# Editing a minibinder against a Chloroflexota protein

The target is a pyridoxamine 5'-phosphate oxidase N-terminal domain-containing protein from Chloroflexota.

Target sequence: MKHKVIPLKQERPFFSKDYGINPHQESGLLSWDWISERMKNSRNYWVSSTQLDGKPHVAPVWGVFTDNFLFFGTSKNSRKAKNFLNNKATIIHLESGDETVIFEGEAEPVKDFLTLSKISTLYGQKYPGYEPPPEFEPGTILFAVKPITVFAWTEADFLNTPTRWKFM

Starting binder: SPTVEELLARAREVAKDHEPLREDLSLRASYVEQLMRRARAAAGSDGAKADALEALARRNLRFWIVGGREVLEEEAEEEERQ

This is the structural model for those sequences.
């Protein structure tokens, strides 16, 4: 299966002790279901990329979260597309700091028809009025973002909820 | 010009012996039904919008049929090399 991954390890992320977070406490860690539901239901995703000179670039995108991948389409001429074709490393995060989700991963172009068609359909269902054809418009690149490490927490329970998920 | 129903039947024929294409077509059909529900809702008040939505549904299926046939052709060519 080309775009399907399984989260493998839930753990407490490292913080300096000034934060008051117990690194050995497992209670309060956020489930993958908590994270994946928020990834699925978000309308916008903030996507970072690295320019040739090392400077960061960030922009919001629409996207589809399915099978633990985030998919988003953009013009092949966009800065983020050019950046990802040179350096696939990305950080994606949701809109709110109250329920924080930070996705560290790798963005790669999708070229196979079945994935393009599936994601095109899910786009049309999620964003009425944007109705891409099965392979998207010419000049569009669909990127699939594979998760490597995902962080999450809630502001309301910052002492107990910070969670890191690792993928293979 | 073929109807949405006729195009769905053609798409099902393309997918009939190919499980990944059948699964993808099932999802596509759900989206096409969404478009057709919106077209029917618009038909009483905005006939041009209704026609455009139906045309979009047909265009989606035509593109899908072409792409699905290409998947079958590519797999047949790969099998010949093996």
């Amino acid at each position: 299966m080309k775009h399907k991954v399984i989260p493998l390890k839930q753990e407490r992320p490292f913080f300096s002790k000034d934060y008051g977070i117990n690194p050995h406490q497992e209670s309060g860690l956020l489930s993958w279901d908590w994270i994946s539901e928020r990834m699925k239901n978000s309308r916008n995703y903030w996507v970072s990329s690295t320019q040739l000179d090392g400077k960061p670039h960030v922009a919001p995108v629409w996207g589809v979260f399915t099978d633990n991948f985030l998919f988003f389409g953009t013009s092949k001429n966009s800065r983020k597309a050019k950046n990802f074709l040179n350096n696939k490393a990305t950080i994606i995060h949701l809109e709110s700091g109250d329920e924080t989700v930070i996705f560290e991963g790798e963005a790669e172009p999708v070229k196979d028809f079945l994935t393009l068609s599936k994601i095109s359909t899910l786009y049309g269902q999620k964003y009425p009025g944007y109705e891409p054809p099965p392979e998207f418009e010419p000049g569009t690149i669909l990127f699939a973002v594979k998760p490597i490490t995902v962080f999450a927490w809630t502001e309301a329970d910052f002492l107990n909820t910070p969670t890191r998920w690792k993928f293979m | 010009s073929p109807t949405v129903e006729e195009l769905l039947a053609r798409a099902r024929e393309v997918a009939k012996d190919h499980e990944p294409l059948r699964e993808d077509l099932s999802l596509r059909a759900s989206y096409v039904e969404q478009l057709m529900r919106r077209a029917r809702a618009a038909a009483g008040s905005d006939g041009a919008k209704a026609d455009a939505l139906e045309a979009l549904a047909r265009r989606n299926l035509r593109f899908w049929i072409v792409g699905g046939r290409e998947v079958l052709e590519e797999e047949a060519e790969e099998e010949e090399r093996q």

Every structure and binding outcome here comes from prediction, and none has been measured.

## Trial 1: N60Y

N60, on the binder's third helix, only grazes target loop residues P132 and P134. The N60Y variant is predicted to bind far less tightly than the starting design, which remains the working design. The model cannot place it reliably on the target. Aromatic rings often stack well against proline, but tyrosine may be too large here.

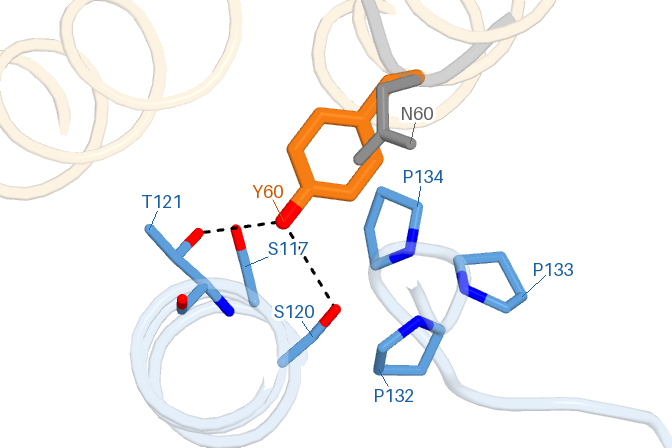
N60Y near target S117, S120, T121 and P132 to P134, with the old side chain in gray, the new one in orange and target residues in blue. Dashes in these pictures mark polar contacts in a single prediction; the text counts only contacts that most of the models share.

## Trial 2: L21W

L21, on the binder's second helix, rests against target L114. Given L21W, the binder is expected to bind much worse, and its position on the target becomes uncertain. Tryptophan keeps the contact hydrophobic, so its shape is the more plausible problem.

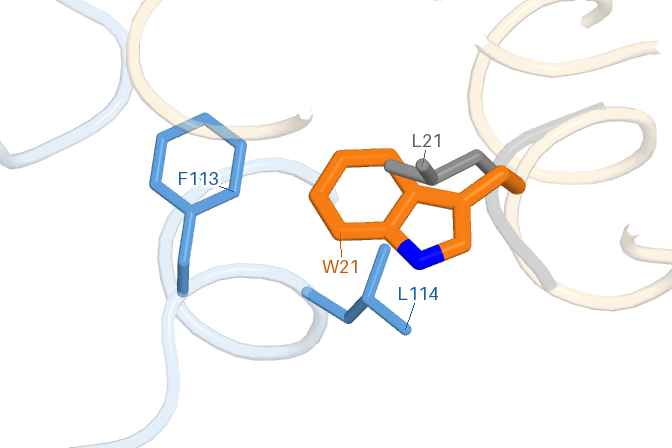
L21W beside target F113 and L114.

## Trial 3: L27E

Further along the second helix, L27 lies against K118, T121 and L122 of a target helix. Following L27E, predicted binding is reduced, with no dependable bound structure. Glutamate could in principle pair with K118, but it probably covers the nonpolar parts of this patch less well than leucine.

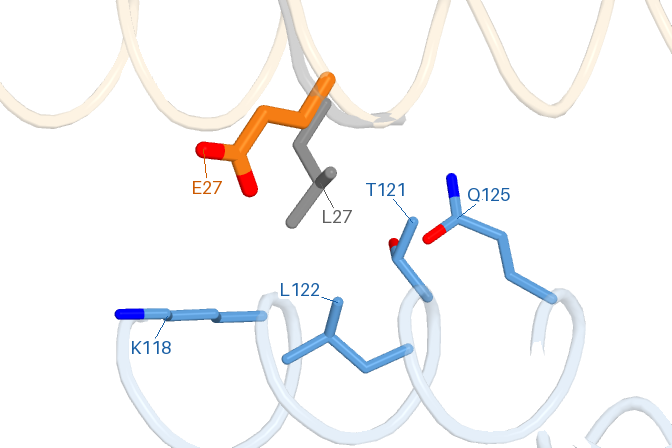
L27E with target K118, T121, L122 and Q125.

## Trial 4: R28E

The binder's R28 hydrogen-bonds to target T121 and to both the side chain and backbone of S117, and it touches P134. R28E is predicted to be strongly affinity-reducing, and the variant finds no convincing placement. Glutamate is shorter and cannot donate hydrogen bonds, so it likely dismantles the network that arginine supports.

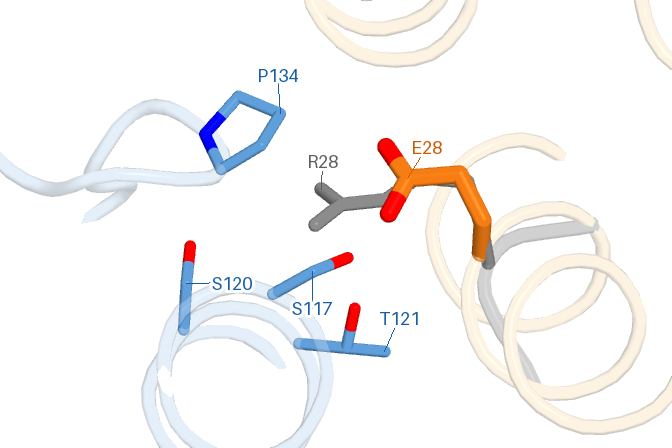
R28E, laid onto the earlier design's pose, with target S117, S120, T121 and P134.

## Trial 5: L27H

Histidine now replaces the binder leucine that meets target K118, T121 and L122. All told, the L27H variant is expected to bind more weakly, and its docking is unresolved. A flat, polar ring seems another poor substitute for leucine's greasy tip.

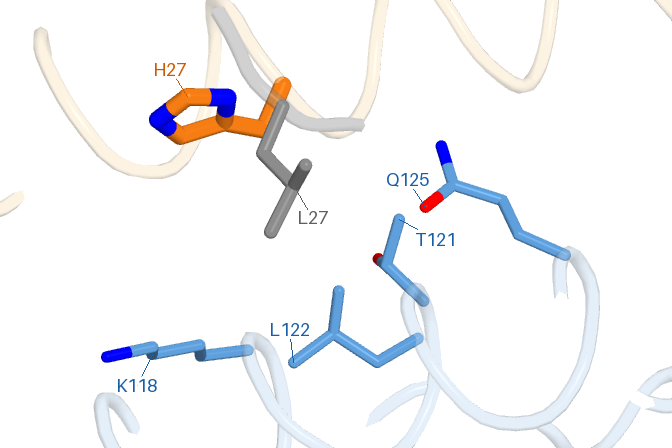
L27H with target K118, T121, L122 and Q125.

## Trial 6: L21I + L27E

This pair alters the binder's L21, which contacts target L114, and L27, which contacts K118, T121 and L122. The variant is predicted to bind far less tightly than the working design, without a trustworthy pose. The drop exceeds that of L27E alone, suggesting that isoleucine at 21 adds a cost, although L21I is not tested separately.

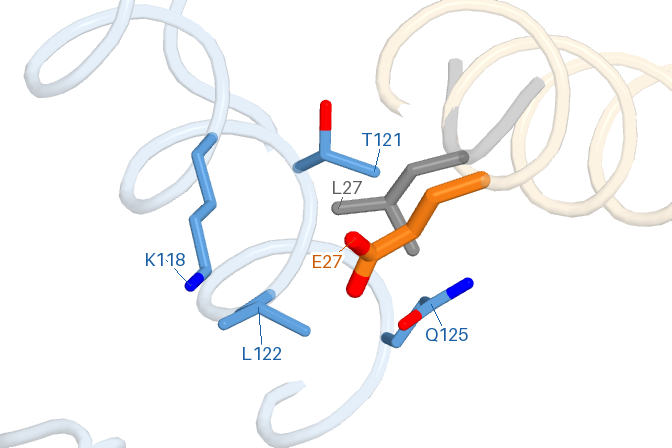
The L27E edit of this pair, laid onto the earlier design's pose, with target K118, T121, L122 and Q125.

## Trial 7: P20V

P20, early in the binder's second helix, brushes target L114. With P20V, the binder is predicted to bind worse, and the model is unsure where it sits. So faint a contact does not explain the loss.

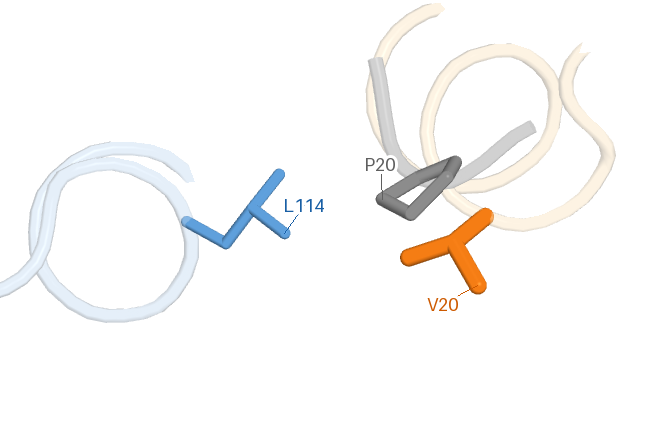
P20V next to target L114.

## Trial 8: D24A + L56I

On the binder's second helix, D24 touches target L114 and hydrogen-bonds to S117 and the K118 backbone. On the third, L56 leans on target E131. After D24A + L56I, computed binding is reduced and no clear pose emerges. Alanine gives up side-chain hydrogen bonding, while isoleucine branches closer to the backbone than leucine. Either could be responsible.

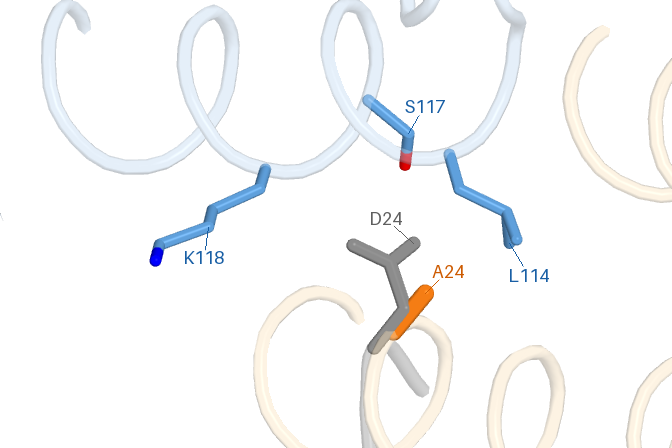
The D24A edit of this pair, with target L114, S117 and K118.

## Trial 9: G67Y

G67, on the binder's third helix, makes only glancing contact with target F113. The prediction marks G67Y as heavily affinity-reducing, and the complex cannot be modelled with confidence. Glycine may leave room for the target to approach, which a tyrosine ring would take away.

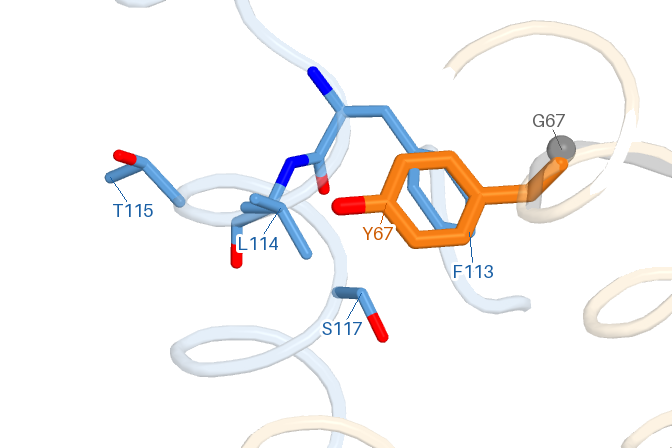
G67Y, laid onto the earlier design's pose, with target F113, L114, T115 and S117.

## Trial 10: L27I

Here the binder's L27, against target K118, T121 and L122, becomes its isomer. Overall, L27I is predicted to bind much more weakly, with no reliable placement. Since glutamate, histidine and isoleucine all lose ground, the site appears to depend on leucine's shape, and hydrophobicity alone is not enough.

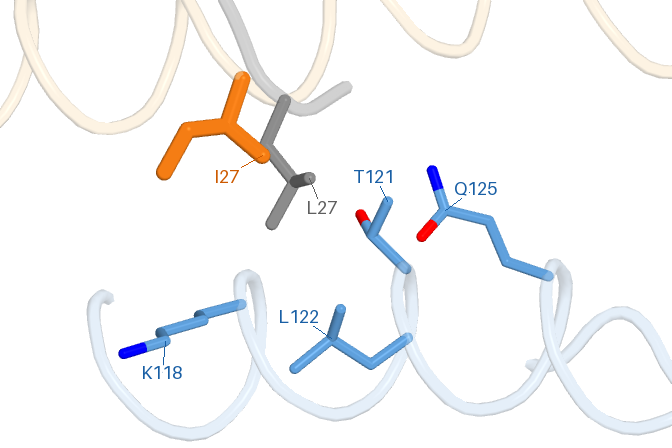
L27I with target K118, T121, L122 and Q125.

## Trial 11: P20I + D24Q

The binder's P20 skims target L114, while D24 contacts L114, S117 and the K118 backbone. The P20I + D24Q variant is predicted to bind about as tightly as the working design, so it is not carried forward.

I20 still only skims L114. Q24 keeps the L114 contact and the S117 hydrogen bond, but bonds to the backbone of L114 in place of K118. Elsewhere, binder R59 and N60 settle against target P134, and R59 forms a salt bridge with E135. Meanwhile, binder L27, R28 and F63 lose touch with target K118, P134 and P133, respectively. The gains and losses may simply cancel.

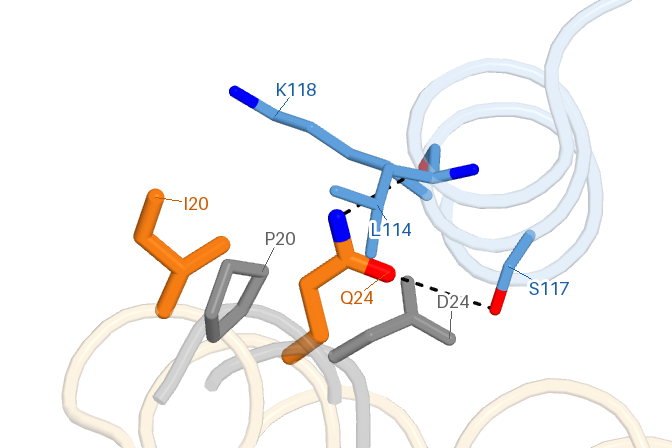
P20I + D24Q with target L114, S117 and K118.

## Trial 12: W64L

W64, on the binder's third helix, sits against target F113. Given W64L, the binder is predicted to bind better, and this variant becomes the working design.

L64 still reaches F113. Binder P20 now rests on target L114, and R59 on P133 and P134. Binder D24 gives up L114 and the K118 backbone, and R28 leaves P134. The smaller side chain may let the binder seat itself more comfortably.

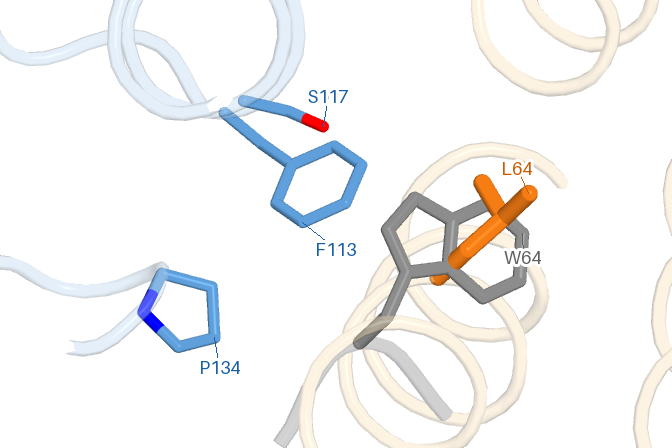
W64L with target F113, S117 and P134.

## Trial 13: D24N + A43R

The binder's D24 now hydrogen-bonds only to target S117, and A43, also on the second helix, has no lasting target contact. Following D24N + A43R, predicted binding is enhanced, and both edits join the working design.

N24 keeps the S117 bond, adds bonds to the L114 and K118 backbones, and nestles against K118. R43 makes no steady contact, and binder L27 slips away from target T121 and L122. Unlike aspartate, an amide can donate to backbone carbonyls, which may help here. However, glutamine brought no net gain in its own pair, and neither of the present edits is isolated.

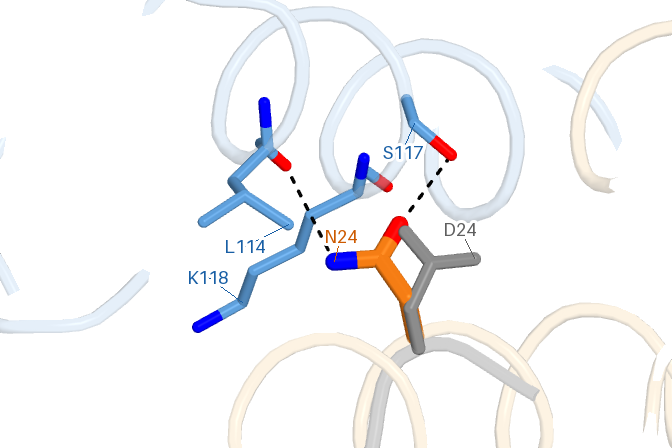
The D24N edit of this pair, with target L114, S117 and K118.

## Trial 14: L56F

L56, on the binder's third helix, lies along target E131. L56F is predicted to be sharply affinity-reducing, leaving the bound arrangement in doubt. A rigid ring may fit this loop poorly. Isoleucine was also part of a losing pair, consistent with a preference for leucine's shape.

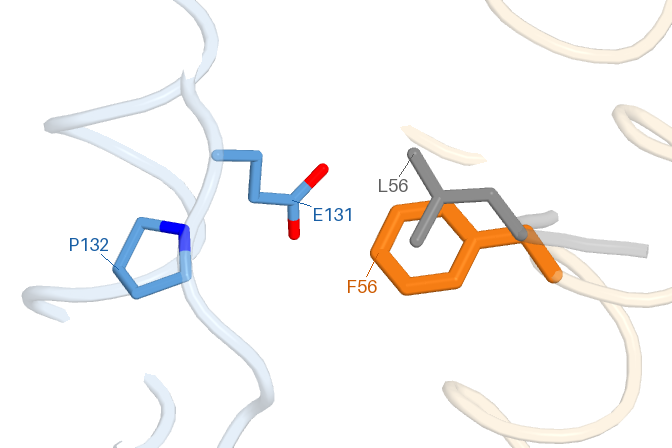
L56F beside target E131 and P132.

## Trial 15: N60Y

N60Y returns on the updated working design, where N60 rests against target P134. On balance, the variant is again expected to bind far more weakly.

Y60 touches target S120 and P134 and hydrogen-bonds to the P132 backbone, but binder L64 loses target F113. The ring may wedge the third helix out of position. Added contacts at one residue do not guarantee a better interface.

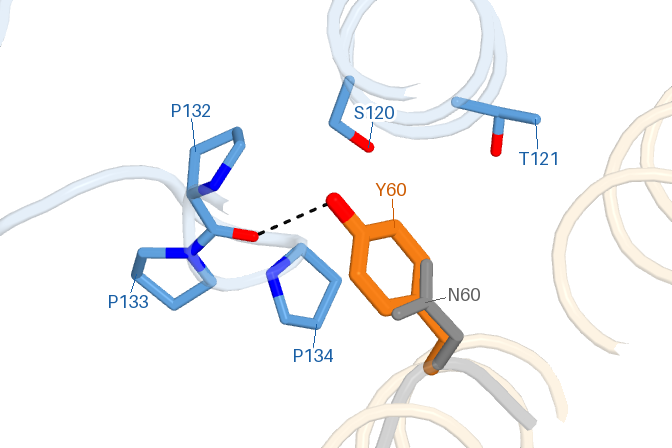
N60Y with target S120, T121 and P132 to P134.

## Trial 16: F63L

F63, on the binder's third helix, spans target F113, S117, P134 and E135. The F63L variant is predicted to bind less tightly, so phenylalanine stays.

L63 keeps the other contacts but no longer reaches S117, while binder L27 regains target T121 and L122. The broad ring probably fills the space between the target's helix and loop better than leucine can.

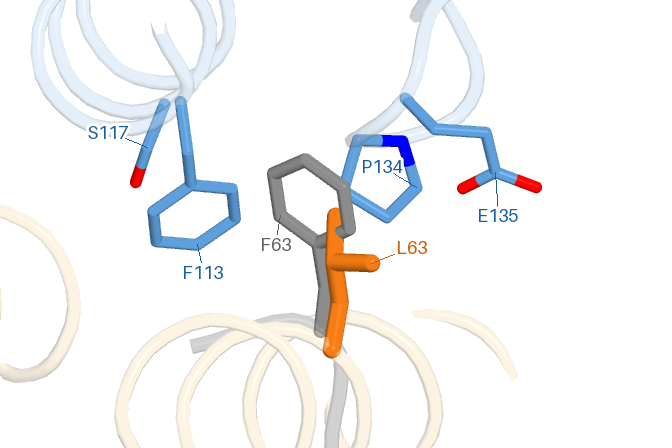
F63L with target F113, S117, P134 and E135.

## Trial 17: K49R

K49, on the binder's third helix, has no persistent contact with the target. With K49R, the binder is expected to bind better, and the edit is kept.

R49 forms a salt bridge with target E131, which also pairs with binder R38. The charge is unchanged, so the gain plausibly comes from arginine's longer reach and forked hydrogen-bonding tip.

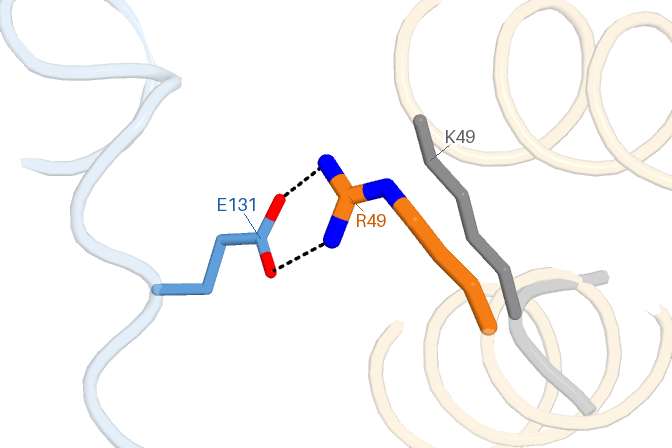
K49R and target E131.

## What this target wants

The best design carries D24N + A43R + K49R + W64L. It is predicted to bind far better than the start, with a confidently modelled interface.

Final binder: SPTVEELLARAREVAKDHEPLRENLSLRASYVEQLMRRARAARGSDGARADALEALARRNLRFLIVGGREVLEEEAEEEERQ

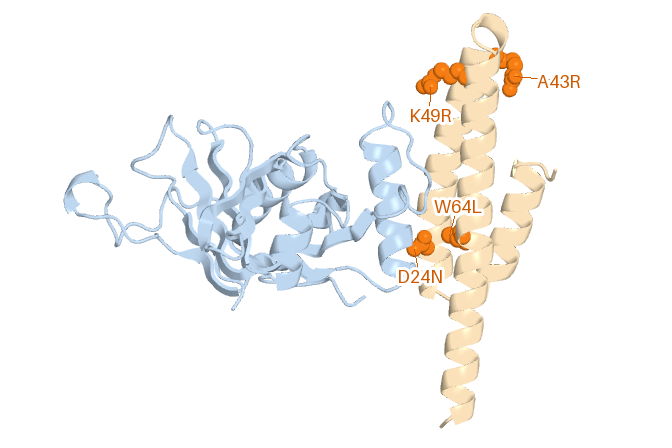
The final complex, with the target in pale blue, the binder in pale orange and side chains that differ from the start as orange spheres.

Along the target's helical stretch, the predictions favor leucines at binder positions 21 and 27, against L114 and T121, with proline retained at 20. They also favor hydrogen bonding around target S117, supplied by arginine at 28 and asparagine at 24, though the latter was only tested alongside A43R. Binder Y31 and V71, never edited, cover target G124 and Q125, and F113, respectively.

At the target's acidic, proline-rich loop, the favored design offers arginines: R38 and R49 for E131, and R59 for E135. Of these, only position 49 was varied. Binder L56 and N60 lie against the loop, while the aromatic F63 bridges it to target F113 and S117. At position 64, the predictions prefer leucine to tryptophan.

The predictions argue against bulky aromatics at binder positions 21, 56, 60 and 67, against acids at 27 and 28, and against shrinking F63. Even isoleucine for leucine at 27 is computed to be costly, so side-chain shape seems to matter here as much as chemical class.